# Substitutions in a minibinder against a Deferribacter thioredoxin domain-containing protein

The target was a thioredoxin domain-containing protein from Deferribacter, possibly a single domain of it.

Target sequence: MKKYLILLLIIFIADISYSSNRLSVKEYEGIIKGEKSDVIVVFWASYCPYCKKEIKELHENNLFLSKKNINVILVAIDKIESSAKRAYKKLNVNYPFYLASEELVNHINARFVPITAVYNKKGELVDIAPGYKTFDEILEMLKE

Starting minibinder: DEERRRREFREFLERQIEFVERHLGPRRRERRLRRLRALLARFEQQGDDGFDQFQQQASFPHDDFQ

In silico complex, binder last:
Amino acid sequence: MKKYLILLLIIFIADISYSSNRLSVKEYEGIIKGEKSDVIVVFWASYCPYCKKEIKELHENNLFLSKKNINVILVAIDKIESSAKRAYKKLNVNYPFYLASEELVNHINARFVPITAVYNKKGELVDIAPGYKTFDEILEMLKE
Amino acid sequence: DEERRRREFREFLERQIEFVERHLGPRRRERRLRRLRALLARFEQQGDDGFDQFQQQASFPHDDFQ
């Protein structure tokens, strides 16, 4: 009994250590629907300068986004969580920040970043495109 | 190696095209596909790069392919 209690504790600790706080596809879709607004999603990585440029341009236009009730969500694809968190902190933006699971990366096919996806108030995908987008290009993606 | 990374990026763009075909409405799909196919054609003309450089070069302005 005592040996198995120690082994169970080690297994439980290991399971907690490997527990993912990364978004699944279902969790991602739920977040988008839960916004009940137009949503701009930027899939990005800590090693991606053009991703950071796009995010900063969105941030520079926050007043416009706020007035139009358009929300921005950042989803990092980094394999190393601390790298993404460090880079996010340096960006100094106020957008919700998530990490993607491998399932979500595969679903969106977010192997090369940035990827910009825009959703309407019903949580439906309106447009998606790889590569750096200016703020005006992102606004065009939102327009039907 | 370089050839593998090139193949991976080509496959990436092909999967993006497939994703758009499945998930976008008819009007947006046609315009997005045209732009994605133009990007793929431009990539194939540019030759090689490193993984980090691929990510930088994947950021093309919309109008470059008009």

All structures and binding effects described here are computational predictions, not experimental measurements.

## Round 1: F12Y and F54N

For F12Y with F54N, the predicted binding verdict was strongly unfavorable. In the starting template, F12 of the binder's first helix lay against target N109, F112, I115 and P130, and loop residue F54 also met target F112. The variant could not be placed reliably. Both substitutions added polarity at a largely nonpolar patch, a plausible cause.

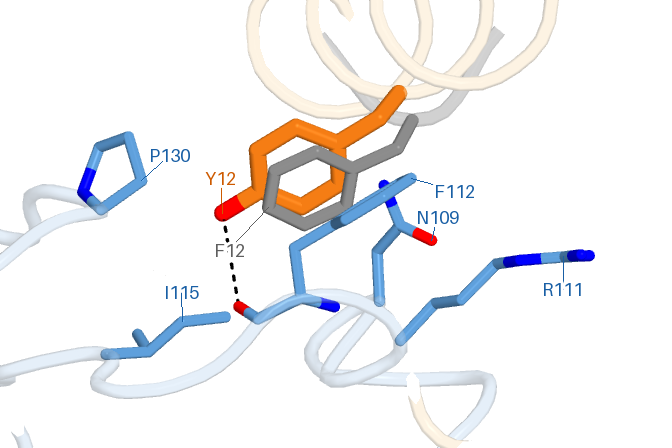
F12Y near target N109, F112, I115 and P130, with the old side chain gray, the new one orange and target residues blue. In every panel, a dashed line is a polar contact in that particular model; the discussion ignores those that don't recur across predictions.

## Round 2: V20L and F60V

The V20L/F60V variant was predicted to bind far more weakly than the template. V20, in the first helix, had only grazed target I128, and loop residue F60 had no consistent partner. No dependable binding mode emerged, and these sparse contacts did not explain why.

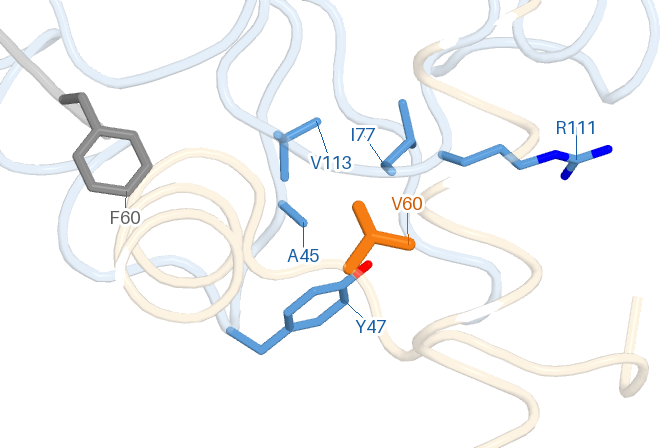
F60V, overlaid on the earlier pose, near target Y47, I77, R111 and V113.

## Round 3: F19L and F54M

The modelled effect of F19L with F54M on affinity was detrimental. F19, in the first helix, had covered target H107, I108, L125 and I128, whereas the smaller leucine reached only the isoleucines. M54 traded target F112 for P130. Binder R15 also lost contact with target N109, and Q16 lost its hydrogen bonds to the target backbone at I108 and N109.

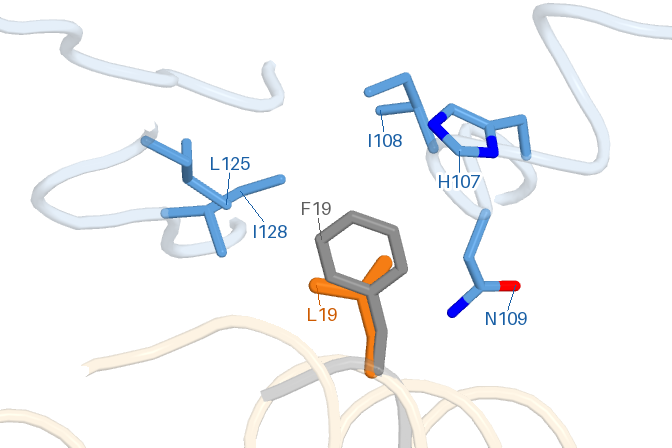
F19L near target H107, I108, L125 and I128.

## Round 4: R28A

For R28A, the computed verdict was favorable, and this variant became the template. R28, in the second helix, had formed a salt bridge with target D127 and hydrogen bonds to the target backbone at E140, M141 and K143. Alanine merely brushed target V126. The contacts did not explain the gain, although immobilizing and desolvating a long charged side chain may have cost more than its bonds returned.

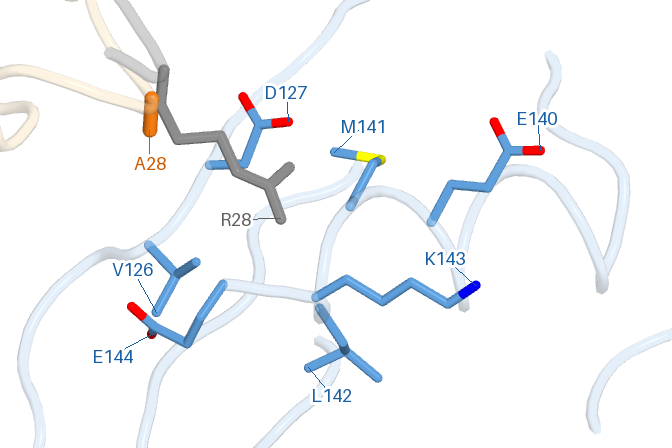
R28A near target V126, D127, E140, M141 and K143.

## Round 5: F12L and F65Y

The F12L/F65Y variant was a weaker predicted binder than the template. L12 kept a backbone hydrogen bond to target N109 and contact with F112 but no longer rested against target N109 or P130. Binder Q16 lost its bond to the N109 backbone. Y65, near the binder's C-terminus, gained only a glancing contact with target Y47, so poorer filling at position 12 seemed the likelier cause.

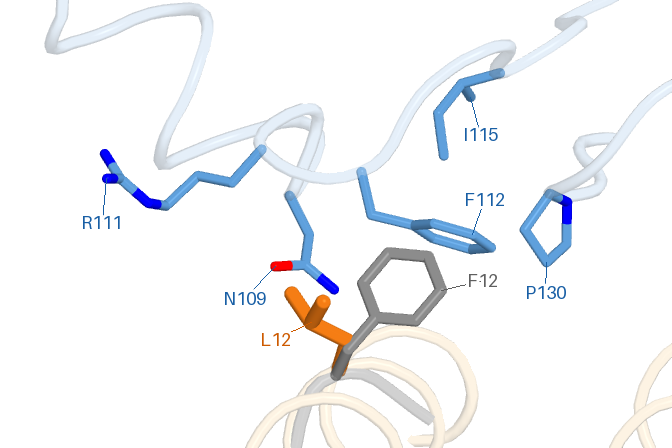
F12L near target N109, F112 and P130.

## Round 6: E8V and F19L

No effect on affinity was expected from E8V with F19L, and the template was retained. L19 again gave up target H107 and L125, while V8, in the first helix, turned a marginal contact with target F112 into nonpolar packing. Either these changes offset each other, or F19L cost little and F54M had mattered more in round 3.

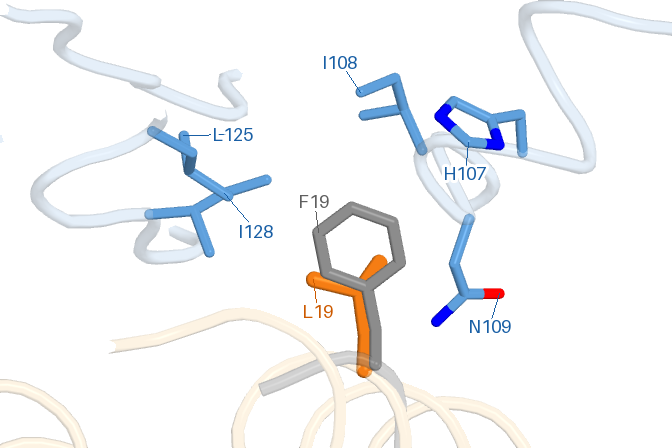
F19L near target H107, I108, L125 and I128.

## Round 7: L24Y and Q66Y

For L24Y with Q66Y, the modelled verdict was strongly unfavorable. L24, in the loop between the helices, had rested on target strand residue D127 and neighboring L125, while terminal Q66 had no stable contact. The variant's placement was uncertain. Tyrosine may have fitted the leucine's site poorly, but Q66Y could not be excluded.

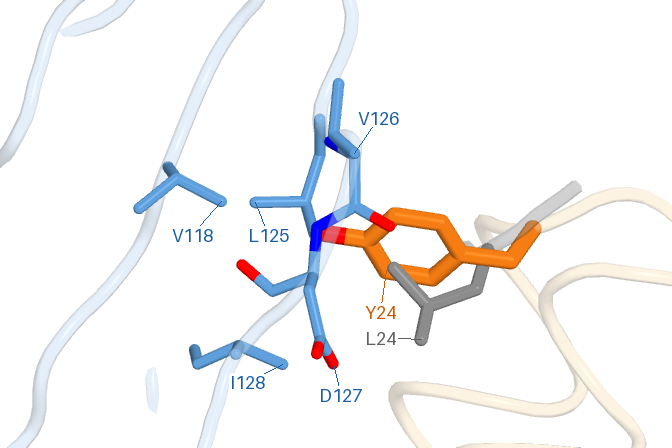
L24Y, overlaid on the earlier pose, near target L125, D127 and I128.

## Round 8: F19L and L24S

The F19L/L24S variant was predicted to be a much weaker binder than the template. It yielded no trustworthy complex. Both original side chains had touched target L125, so shrinking them together probably removed too much nonpolar cover there.

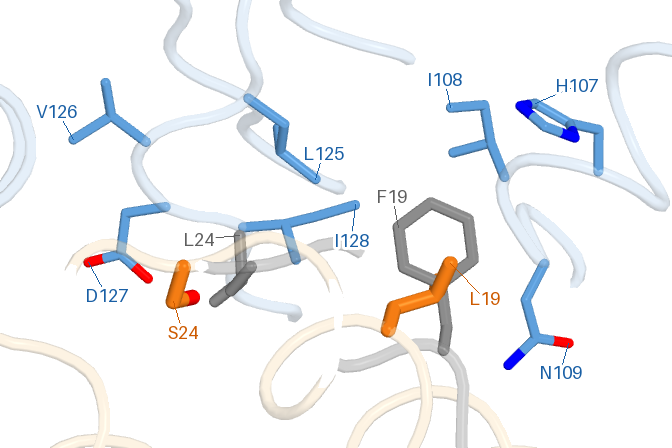
F19L and L24S near target H107, L125, D127 and I128.

## Round 9: E8D and A28V

The computed effect of E8D with A28V on affinity was neutral, and neither was kept. D8, like the glutamate, only skimmed target F112. V28 gained contact with target D127 and E144, while binder S59 lost target Y47. A nonpolar side chain may have had little to gain beside acidic residues.

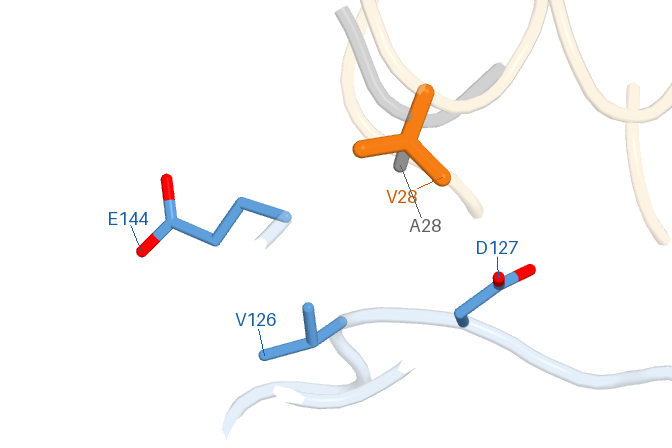
A28V near target V126, D127 and E144.

## Round 10: H23Y and R32H

For H23Y with R32H, the predicted verdict was strongly unfavorable. H23, at the end of the first helix, had lightly touched target H107 and L125. R32, in the second, had formed a salt bridge with target D127 and a hydrogen bond to the I128 backbone. No reliable pose was obtained, possibly because the shorter, mostly uncharged histidine could not replace these bonds.

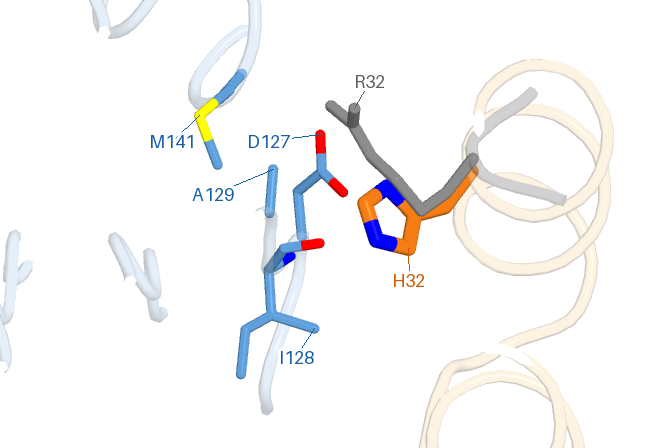
R32H near target D127, I128 and A129.

## Round 11: F60P and P61R

The F60P/P61R variant was a stronger predicted binder and replaced the template. In the binder's C-terminal loop, P60 preserved the contact F60 had by then made with target F112. P61 had touched only target R111, whereas R61 formed a salt bridge with target E102, hydrogen-bonded to the target backbone at I77 and R111, and lay along K79 and V105. Binder H62 gained a backbone hydrogen bond to target Y47. Together these changes apparently outweighed the nearby positive charges of target R22 and K79.

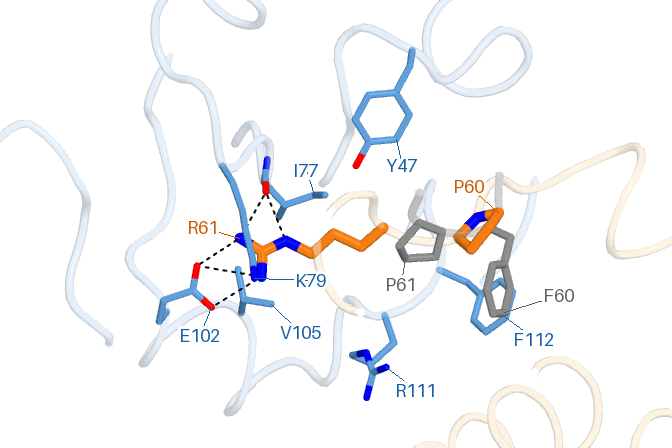
F60P and P61R near target I77, K79, E102, R111 and F112.

## Round 12: F9L

F9L was expected to leave affinity essentially unchanged and was not adopted. Leucine maintained this first-helix position's contact with target F112, although binder F54 lost target P130. An aromatic ring therefore appeared unnecessary at position 9.

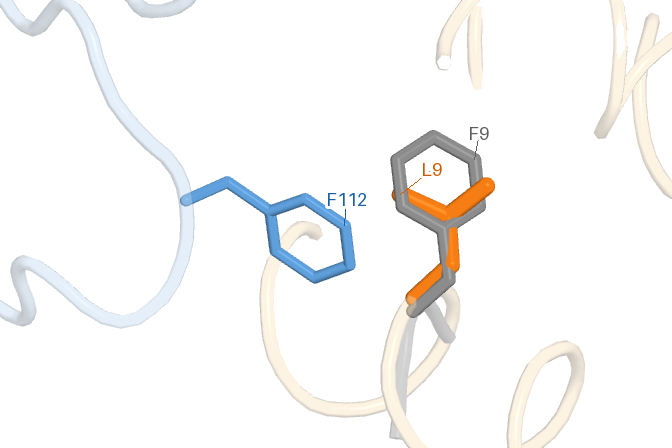
F9L beside target F112.

## Round 13: R61L

For R61L, the computed verdict was unfavorable. Leucine retained contact with target I77 and R111, including the backbone hydrogen bond to R111. It lost the E102 salt bridge, the bond to the I77 backbone and contact with target K79 and V105. This single substitution suggested that arginine's reach and charged tip mattered here.

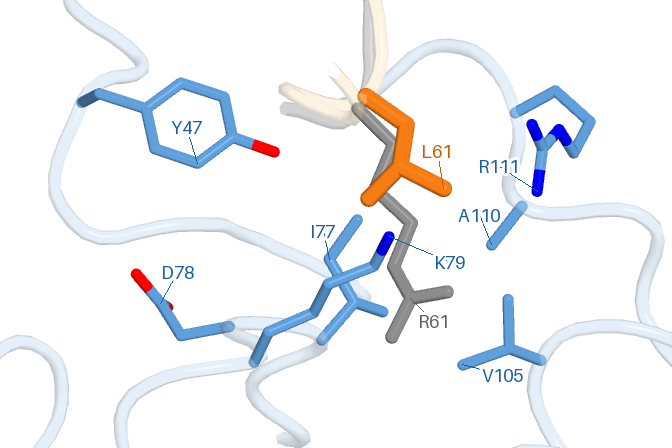
R61L near target I77, K79, V105 and R111.

## Round 14: Q57W and H62E

The Q57W/H62E variant was about equal to the template in predicted binding and was not carried forward. In the C-terminal loop, W57 added contact with target Y50 and Y132, and E62 still lay against target Y47. Both positions kept their main-chain hydrogen bonds, to target Y132 and Y47 respectively, which may have mattered more than side-chain identity.

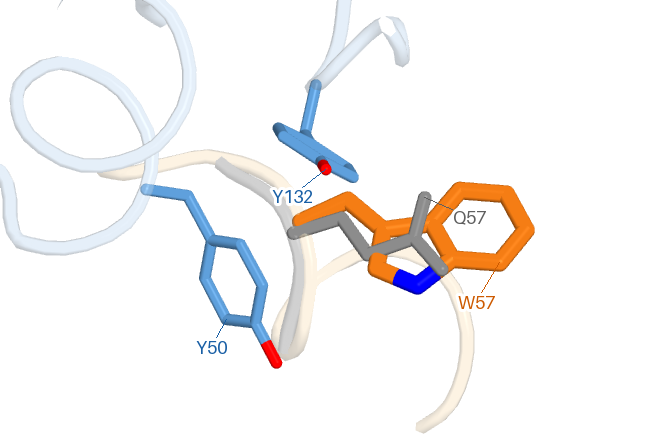
Q57W near target Y50 and Y132.

## Round 15: L24I and R61I

The modelled effect of L24I with R61I on affinity was highly detrimental. I24 kept target L125 and D127 and added I128. I61, however, lost all of the arginine's interactions and touched only target V113. Given round 13, position 61 was the likelier cause.

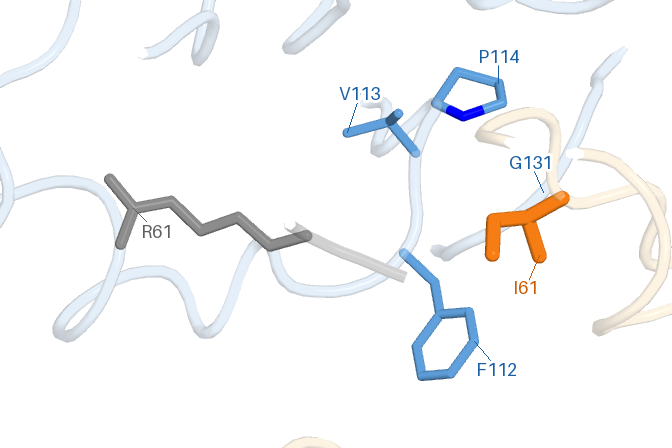
R61I, with the old binder overlaid on the new pose, near target F112, V113 and P114.

## Round 16: F12M and F19W

For F12M with F19W, the predicted verdict was strongly unfavorable. M12 still met target F112 and P130 but lost the backbone hydrogen bond to N109. The bulkier W19 lost target I108, and binder Q16 again lost its bond to the N109 backbone. The pair may have unseated the first helix from this target loop.

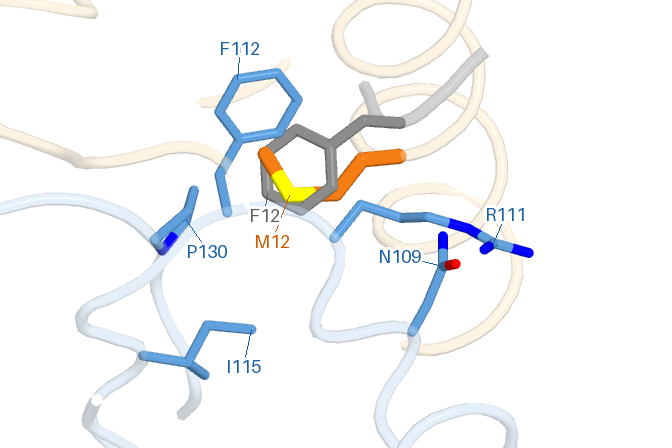
F12M near target N109, F112 and P130.

## Round 17: L24Y and Q56L

The L24Y/Q56L variant was predicted to bind far more weakly than the template. The binder shifted, leaving Y24 only loosely against target V126, D127 and I128. Loop residue 56, previously grazing target Y50, now met R111 and F112. New salt bridges joined binder E8 to target R111 and binder R35 to target D127, but binder Q16 and R32 lost their hydrogen bonds to the target backbone at I108 and I128, respectively. As in round 7, a poor tyrosine fit was plausible.

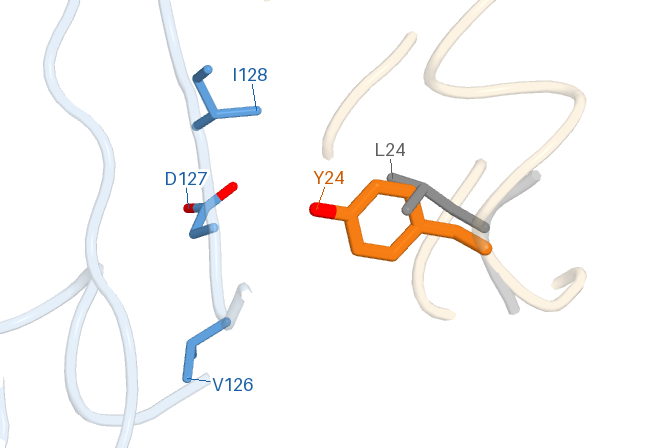
L24Y, with the old binder overlaid on the new pose, near target V126, D127 and I128.

## Round 18: V20Y

The computed effect of V20Y on affinity was detrimental. Unlike valine, tyrosine lay firmly against target I128 and hydrogen-bonded to its backbone. Binder R32 lost its own bond to that backbone, and Q16 exchanged its bonds to the target I108 and N109 backbone for one to the N109 side chain. The large ring seemed to displace better interactions than it supplied.

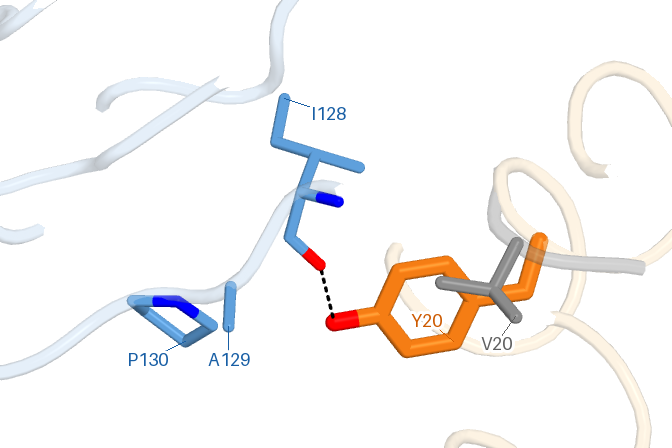
V20Y near target I128, A129 and P130.

## Round 19: H23R and R35E

For H23R with R35E, the predicted verdict was favorable, and both were kept. H23 had only brushed target L125, whereas the longer R23 hydrogen-bonded to target H107. Position 35, in the second helix and previously without a steady partner, now placed a glutamate just within reach of target K133, a plausible charge match. The pose also shifted: binder E8 gained target F112 and Q53 gained target Y50 and G131, while Q16 lost its bond to target I108 and F19 lost target H107. Neither substitution could be credited alone.

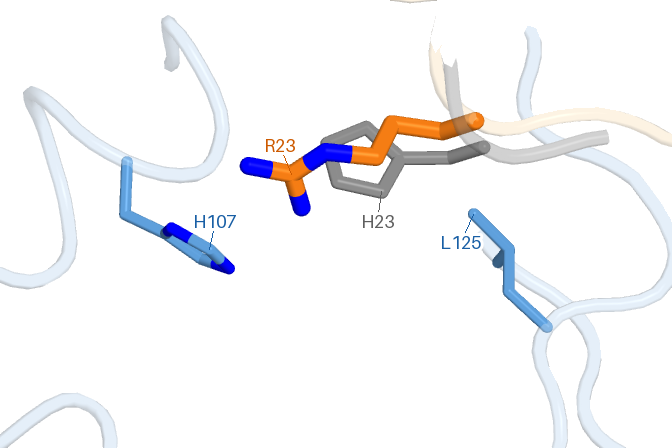
H23R near target H107 and L125.

## Final design

The best design carried H23R, R28A, R35E, F60P and P61R and was predicted to bind far better than the starting minibinder, with a confidently modelled interface.

Final sequence: DEERRRREFREFLERQIEFVERRLGPRARERRLRELRALLARFEQQGDDGFDQFQQQASPRHDDFQ

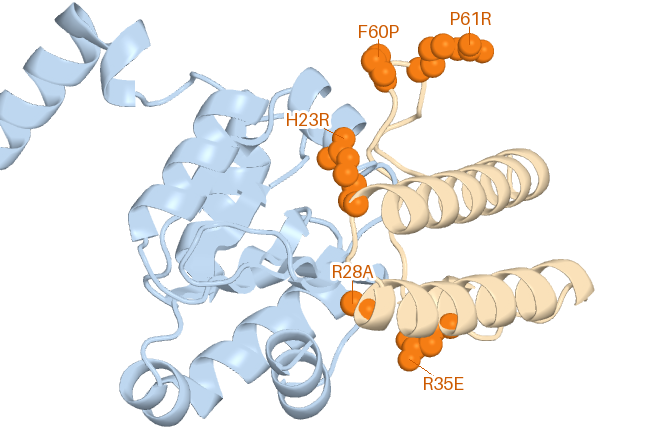
The final complex, with the target pale blue, the binder pale orange and side chains that differ from the start as orange spheres.

## What the predictions favored

The predictions favored nonpolar cover of two target patches. Binder F9, F12 and F54 surrounded target F112, with F12 also reaching I115 and P130, while binder F19 and L24 covered target L125 and I128. Position 9 tolerated leucine. Every variant replacing F12, L24 or F54 fared worse, although each carried a second substitution.

Polar anchors bordered these patches: binder Q16 at the target N109 backbone, R32 at target D127 and I128, and R23 at target H107. The target site around I77, E102 and R111 favored a long hydrogen-bonding side chain over an aliphatic one. R61 filled it from round 11, but Q57 did so in the final model, so the loop's register remained uncertain.

The predictions favored alanine over arginine at binder position 28 and were compatible with glutamate at 35. They argued against tyrosine at 20, probably also at 24, and against changes that broke the bond between binder Q16 and the target N109 backbone.